Engineer: The target is a bacterial acetyltransferase: MLSYLRYIMKNIIEILDVYGFLGIIRLFRDKLFTILYFNNARIIRCPVYIRGKKKIVGCKNLTTGVNLRIDIIGKGVLKIGDNVQLNDYVHIGVVNSVIIEDNVLIASKVFITDHNHGKYKGEVQSNPLENPINRTLDNKAVLIKKNAWIGEYVSVMPGVTIGEGSVVGAMSVVTKDIPDYAIAVGSPAKVIKSFNFNTNNWK

The starting nanobody, numbered sequentially along its chain, is: QVQLVESGGGLVQAEGSLRLSCLVSGDIDSSYVIGWYRQAPGKQREFVARIFSRGDTEYADSVRGRFTISKDNSKKTLYLQMGSLQPEDTAVYYCRLISNRLYWGQGTQVTVSS

Predicted complex (target, then binder):
């Protein structure tokens, strides 16, 4: 009887440890980290990798997945609006400014950058014989307007504005502005639909 | 609707002083960054100074020690006190706000004569 009770207790402890206890500990860790380092956010799921944290502003009710990476270099500023969600493995690089407005959903593995190593159009361009790390950082601000949904594995390139309520399909490369209320896909991304408010549909 | 109105520019002799103002109208977020940029003729717009809503300040190396940025929250006004002005400081000075969006003012001309 006593050995059977010990066996049952051991199995119950093991089941709780495998299925619930570690998950509860991780949630508590992530919530504690959030309260201490991102007190306006809802939850920041660790691990998280941030360079230039003091240059992040906003983040009210921010939710993140795991492995968020933010790199803010020099005079860069990242502004994150209210109720933004960044899924797993999002990477944001900032040397000028990146603004993500309210209610934006950034799916997993999205890359957002406001800079290039070198300049490859316009009057003065980088020499291909120059070591890339030594090339001037060419930078232009990025804006993702409210209610936009950025699909998985999308890359958002320097100088892009993604319009209000717009959708970018998975695996797209956004090199030019996306208008408000549009659906864009591809590499490079092209608008394939726009919302018609009179008929209440995408066409 | 947020608007930024710069004032206080003008003509000044080298080694002189000016104080720029940027009046912020409209509602802004409690978390923001506000500052000054300048653009000389034929050059790209460059960073001058900024202040974060929490109070931190940053300056370009070219103006550190000569310029002082400050804000008066009750007047919704950003200031740039410019001292020891040189002809190289001649530019249009722009107020820039990062709040829910990126806002620019219309600019105010500063001309420093030798």
């Amino acid at each position: 009887m006593l050995s059977y009770l010990r066996y049952i207790m051991k199995n119950i402890i093991e089941i709780l440890d495998v299925y619930g206890f570690l998950g509860i500990i991780r949630l508590f860790r992530d919530k504690l980290f959030t309260i201490l380092y991102f007190n306006n956010a809802r939850i920041i799921r660790c691990p998280v990798y941030i360079r230039g944290k003091k240059k992040i502003v906003g983040c009210k009710n921010l939710t993140t997945g795991v492995n968020l990476r933010i790199d803010i270099i020099g005079k860069g500023v990242l502004k994150i609006g209210d109720n933004v969600q960044l899924n797993d493995y999002v990477h944001i690089g900032v040397v000028n400014s990146v603004i993500i407005e309210d209610n934006v959903l950034i799916a997993s593995k999205v890359f957002i950058t406001d800079h290039n190593h070198g300049k490859y159009k316009g009057e003065v361009q980088s020499n291909p014989l120059e070591n890339p790390i030594n090339r001037t950082l060419d930078n232009k601000a990025v804006l993702i307007k409210k209610n936009a949904w950025i699909g998985e594995y999308v890359s958002v390139m320097p100088g892009v504005t993604i319009g209000e309520g717009s959708v970018v399909g998975a695996m797209s490369v956004v090199t030019k502005d996306i208008p408000d209320y549009a659906i864009a896909v591809g590499s490079p991304a092209k608008v394939i639909k726009s919302f018609n408010f009179n008929t209440n549909n995408w066409k | 609707q947020v608007q930024l109105v710069e004032s206080g520019g003008g003509l000044v002799q080298a080694e002189g002083s000016l104080r720029l103002s940027c009046l912020v109208s409209g509602d802004i977020d409690s978390s923001y960054v506000i500052g000054w940029y300048r653009q000389a003729p034929g050059k790209q717009r460059e960073f001058v100074a900024r202040i974060f809503s929490r109070g931190d300040t940053e300056y370009a190396d070219s103006v550190r020690g000569r310029f002082t940025i400050s804000k008066d929250n009750s007047k919704k006004t950003l200031y740039l006190q410019m001292g020891s002005l040189q002809p190289e400081d001649t530019a249009v000075y722009y107020c820039r706000l990062i709040s829910n969006r990126l806002y620019w003012g219309q600019g105010t001309q500063v001309t420093v004569s030798s």

How does it sit?

Analyst: Both the structures and the effects of each change are computed, not measured. The binder lies across strands and loops where exposed hydrophobic residues sit among lysines. Its V33, F52 and I98 together cover target V57, V77 and I99. Binder D29, E58 and R101 form salt bridges with target K79, K75 and E101, respectively, while binder R50 and R54 hydrogen-bond to the target's backbone.

Engineer: What does F52R do in CDR2?

Analyst: Predicted affinity falls sharply. The parent's phenylalanine rests on target V57, whereas the variant has no reliable placement. A positive charge probably suits neither that valine nor the nearby lysines.

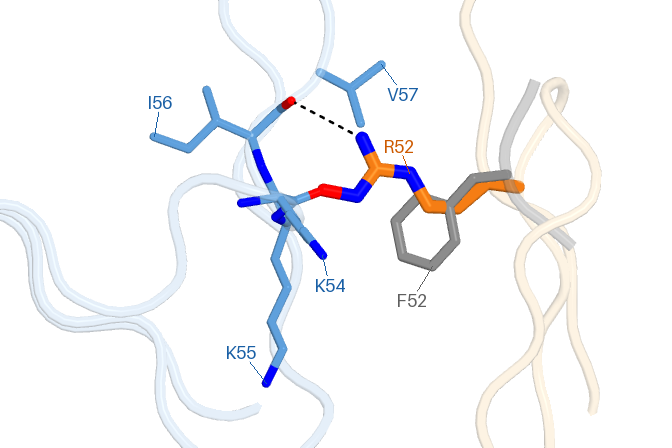
F52R near target K54, K55 and V57, with the old side chain gray, the new one orange and target residues blue. Only one of the repeated predictions is pictured each time, with dashes for its possible hydrogen bonds; the text follows the consensus of the predictions, so the two can differ.

Engineer: And D29V+F52Y, in CDR1 and CDR2?

Analyst: The pair is predicted to be very damaging. Valine cannot keep the salt bridge to target K79, and tyrosine adds a hydroxyl to the ring that covers target V57. The binding arrangement becomes uncertain, and either change could be responsible.

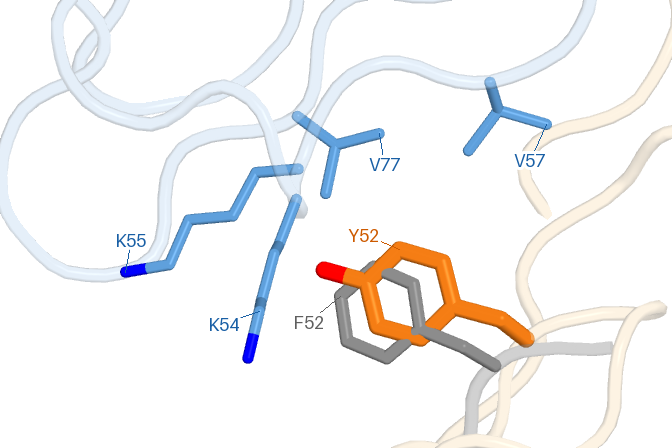
F52Y near target K55, V57 and V77.

Engineer: What about R50A in CDR2?

Analyst: It is expected to reduce affinity. Arginine lies against target K75 and hydrogen-bonds to its backbone, while alanine makes no lasting contact. Those interactions apparently outweigh relief from the like charge of target K55, even though binder E58 now pairs with that lysine.

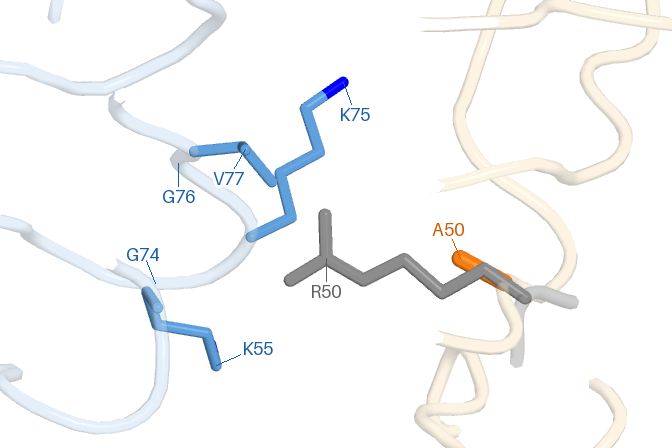
R50A near target K55, K75 and V77.

Engineer: How does S31D+R101S fare, in CDR1 and CDR3?

Analyst: Predicted affinity rises, and this variant becomes the parent. Binder D31 keeps the backbone hydrogen bond to target K79, settles against V57 and G58, and bonds to G58's backbone. Binder S101 trades the salt bridge with target E101 for a hydrogen bond, removing a positive charge near target K145. Either change may help. Meanwhile, binder E58 switches from target K75 to K55, and binder L102 reaches target I99.

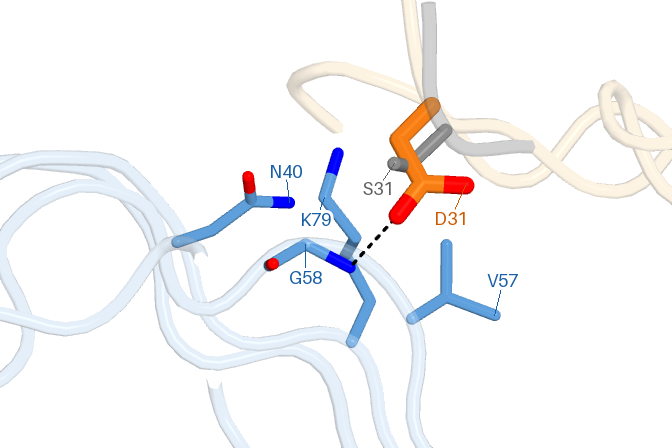
S31D near target V57, G58 and K79.

Engineer: What happens with L102F in CDR3?

Analyst: This is predicted to boost binding, so it is carried forward. Leucine touches only target I99, but phenylalanine spreads across S97, I99, A141, V142 and L143. The broader ring probably buries more of this largely hydrophobic patch. Binder F52 also gains contact with target K55 and V77, although binder D31 loses its hydrogen bonds.

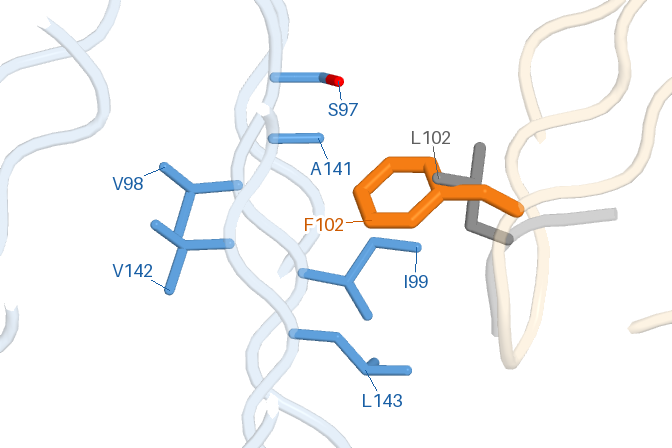
L102F near target S97, I99, A141, V142 and L143.

Engineer: And D31S+E58D?

Analyst: Predicted affinity is essentially unchanged, and the parent stays. Binder S31 only grazes target V57 and G58, where aspartate sits snugly. The shorter acid at binder position 58, in CDR2, pairs with target K75 instead of K55. Both changes may be neutral, or their effects may cancel.

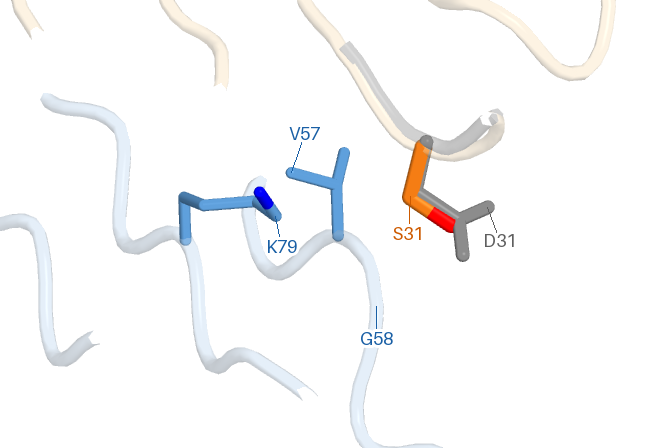
D31S near target V57, G58 and K79.

Engineer: What comes of R50Q+F52G?

Analyst: Together they are expected to reduce affinity greatly. Glutamine retains the bond to the backbone of target K75 but no longer lies against that residue. Glycine abandons the ring's contacts with target K55, V57 and V77, and binder R54 loses its bonds to the target's backbone. The missing ring is a plausible cause, though it is not isolated here.

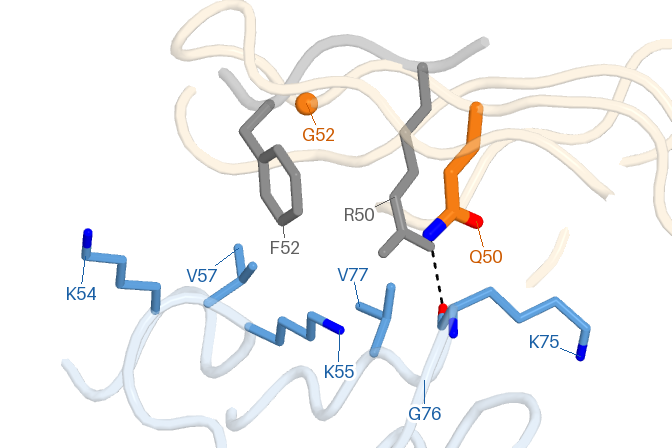
R50Q+F52G near target K55, V57, K75 and V77.

Engineer: And R50Y?

Analyst: It is predicted to be tolerated, with no clear gain, so the parent keeps arginine. Tyrosine preserves both interactions with target K75, reaches V77 and removes the like charge beside K55. Losses elsewhere may offset this: binder F52 leaves target V77, and binder R54 releases the backbone of target I56.

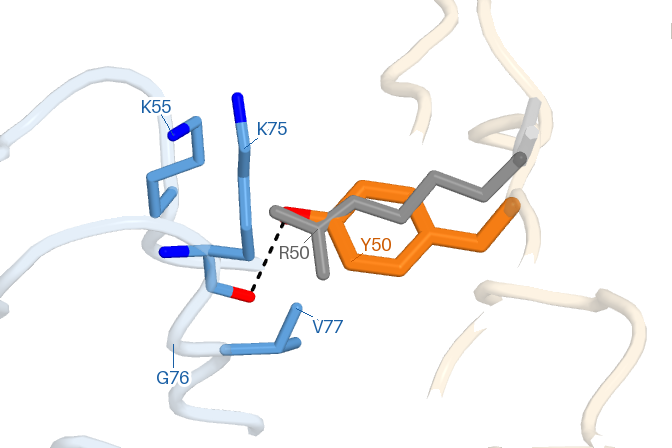
R50Y near target K55, K75 and V77.

Engineer: What about F52W+R96Y, in CDR2 and CDR3?

Analyst: Predicted affinity drops steeply. Tryptophan still covers target V57 and V77 but loses K55. Binder R96 hydrogen-bonds to target N96 and S97, whereas tyrosine there finds no steady partner. The bulkier ring at 52, the lost polar contacts, or both could be the cause.

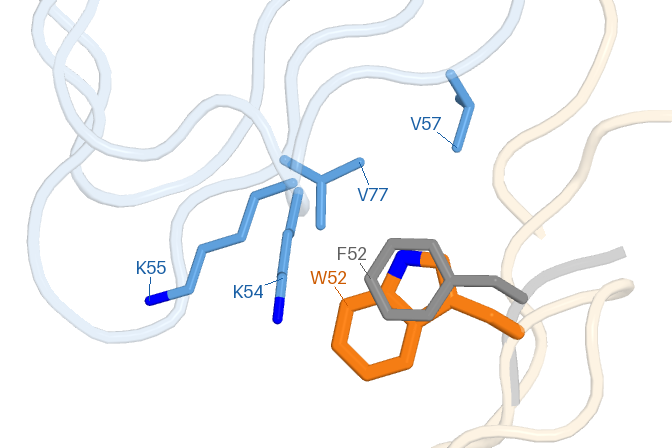
F52W near target K55, V57 and V77.

Engineer: How does D29Y do?

Analyst: This change is predicted to diminish binding severely. Aspartate forms a salt bridge with target K79, while tyrosine has no persistent target contact. Binder F52 also slips off target K55 and V77. The charge pair probably helps hold the neighboring loops in position.

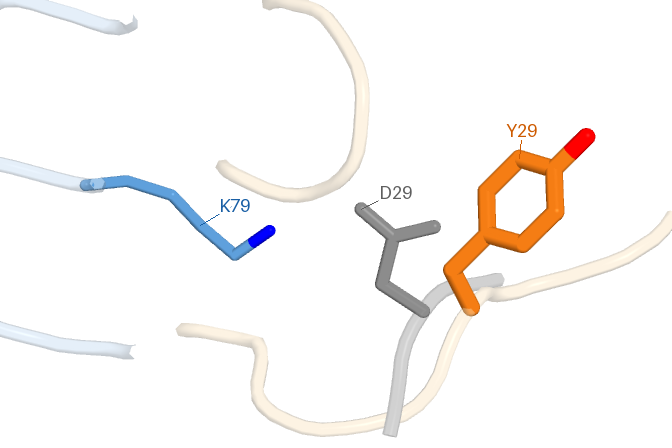
D29Y near target K79.

Engineer: And E58W+N100Y, in CDR2 and CDR3?

Analyst: The combination is predicted to be highly damaging. Tryptophan touches target K55 but cannot make glutamate's salt bridge, and binder F52 loses target V57 and V77. Binder position 100 only brushes the target with either side chain. The contacts hint at the lost acid, without clearing the tyrosine.

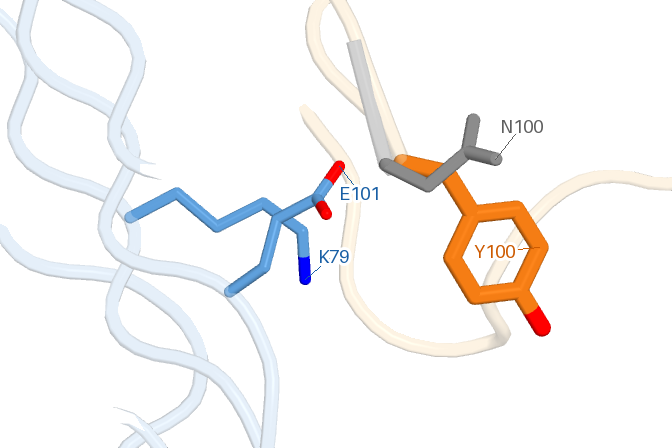
N100Y near target K79 and E101.

Engineer: What does R50G+S99T do?

Analyst: Predicted affinity falls. Threonine in the binder's CDR3 keeps serine's backbone hydrogen bond to target K79, but glycine gives up arginine's hold on target K75. This resembles R50A, suggesting that position 50 needs enough length to reach the target.

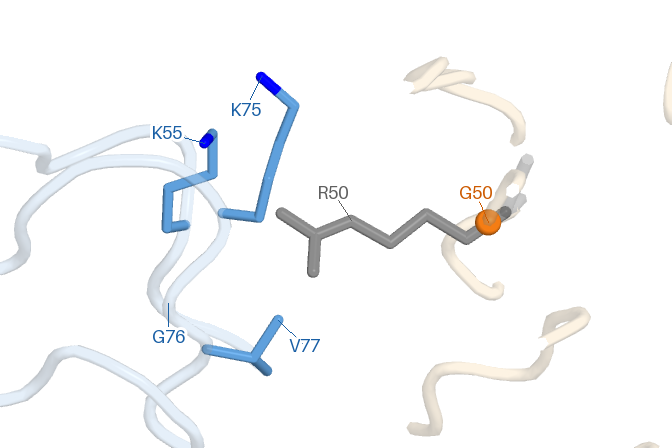
R50G near target K55, K75 and V77.

Engineer: And S101R+F102I?

Analyst: A large loss of affinity is expected. Where serine makes little contact, binder R101 restores the salt bridge to target E101, along with the like charge near K145. Isoleucine retains only target I99 from phenylalanine's broad patch. Reduced hydrophobic coverage probably matters, and the arginine may contribute too.

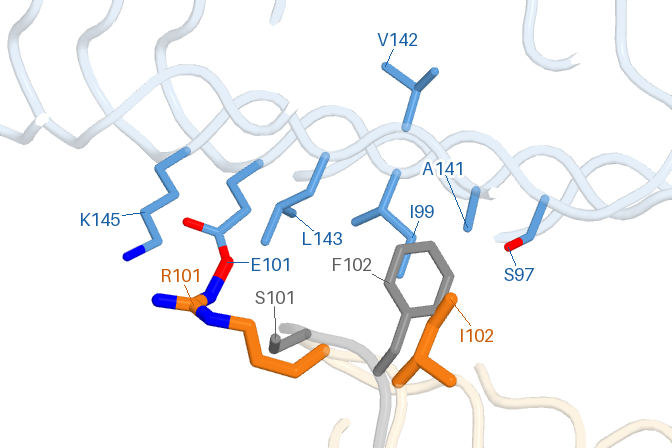
S101R+F102I near target I99, E101, L143 and K145.

Engineer: What about S99N+N100M in CDR3?

Analyst: Predicted affinity plunges, and the variant has no dependable docking position. In the parent, binder S99 makes a backbone hydrogen bond to target K79, while binder N100 hardly engages. The new side chains might disturb the loop's shape, but the contacts do not establish why.

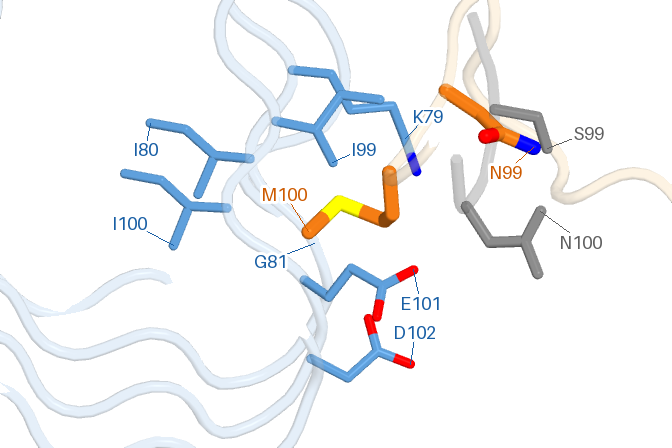
S99N+N100M, laid onto the parent's pose, near target K79, I99 and E101.

Engineer: How does R54S+F102L fare?

Analyst: It is predicted to diminish binding. Serine in CDR2 loses arginine's hydrogen bonds to the backbone of target K54 and I56, and leucine shrinks the CDR3 patch to target I99 alone. Since this undoes the favorable L102F, the separate cost of R54S is unclear.

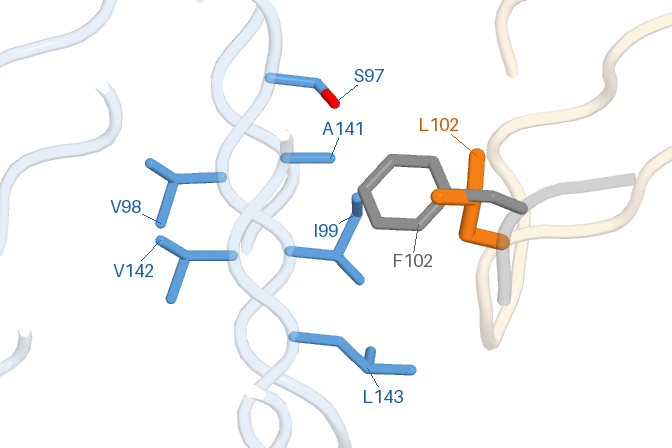
F102L near target S97, I99, A141, V142 and L143.

Engineer: And R50Y+E58D?

Analyst: The pair is expected to enhance affinity and becomes the parent. Binder Y50 keeps the contacts with target K75, covers V77 and hydrogen-bonds to K55, where arginine places a like charge. Binder D58 forms salt bridges with both K55 and K75, where glutamate reaches only K55. Neither R50Y alone nor E58D alongside D31S gives a predicted gain, so the two appear to cooperate, perhaps because removing arginine lets the short acid engage both lysines.

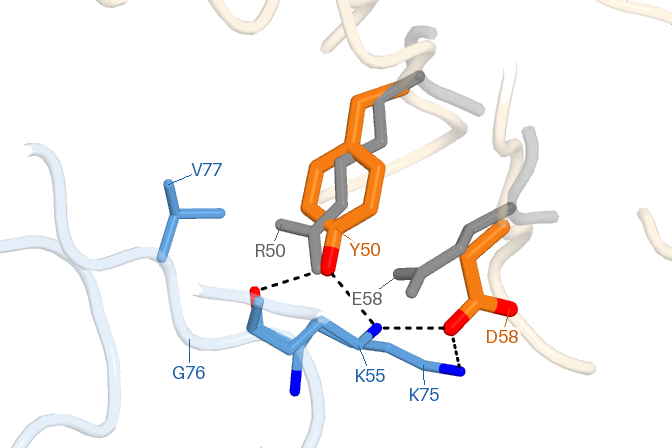
R50Y+E58D near target K55, K75 and V77.

Engineer: Which design is best overall?

Analyst: That last variant, S31D+R50Y+E58D+R101S+L102F relative to the start, has much higher predicted affinity and a confidently modelled interface. Its sequence is: QVQLVESGGGLVQAEGSLRLSCLVSGDIDSDYVIGWYRQAPGKQREFVAYIFSRGDTDYADSVRGRFTISKDNSKKTLYLQMGSLQPEDTAVYYCRLISNSFYWGQGTQVTVSS

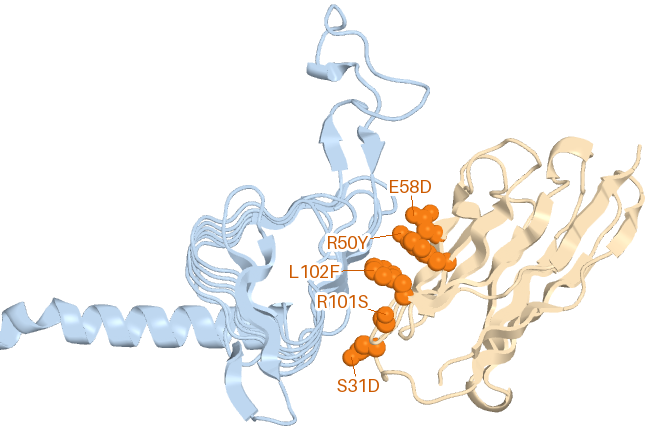
The final complex, with the target pale blue, the binder pale orange and side chains differing from the start as orange spheres.

Engineer: What does this target want from a binder?

Analyst: The predictions favor hydrophobic cover bordered by acids that meet its lysines. Binder F52 covers target V57, supported by V33 and I98 around target V77, while binder F102 spans the patch around target I99 and L143. Phenylalanine is the favored side chain at both 52 and 102.

Around those contacts, the predictions favor binder D29 for target K79, and binder Y50 with D58 for target K55 and K75. Binder D31 and S101 help as a pair, with their shares unresolved. Binder R54, R96 and S99 supply hydrogen bonds that seem worth keeping, though each is changed only in combination.

They disfavor a tiny side chain at binder position 50, a positive charge at 52 and an aliphatic residue at 102. They also argue against losing the acid at 29 and, less certainly, at 58.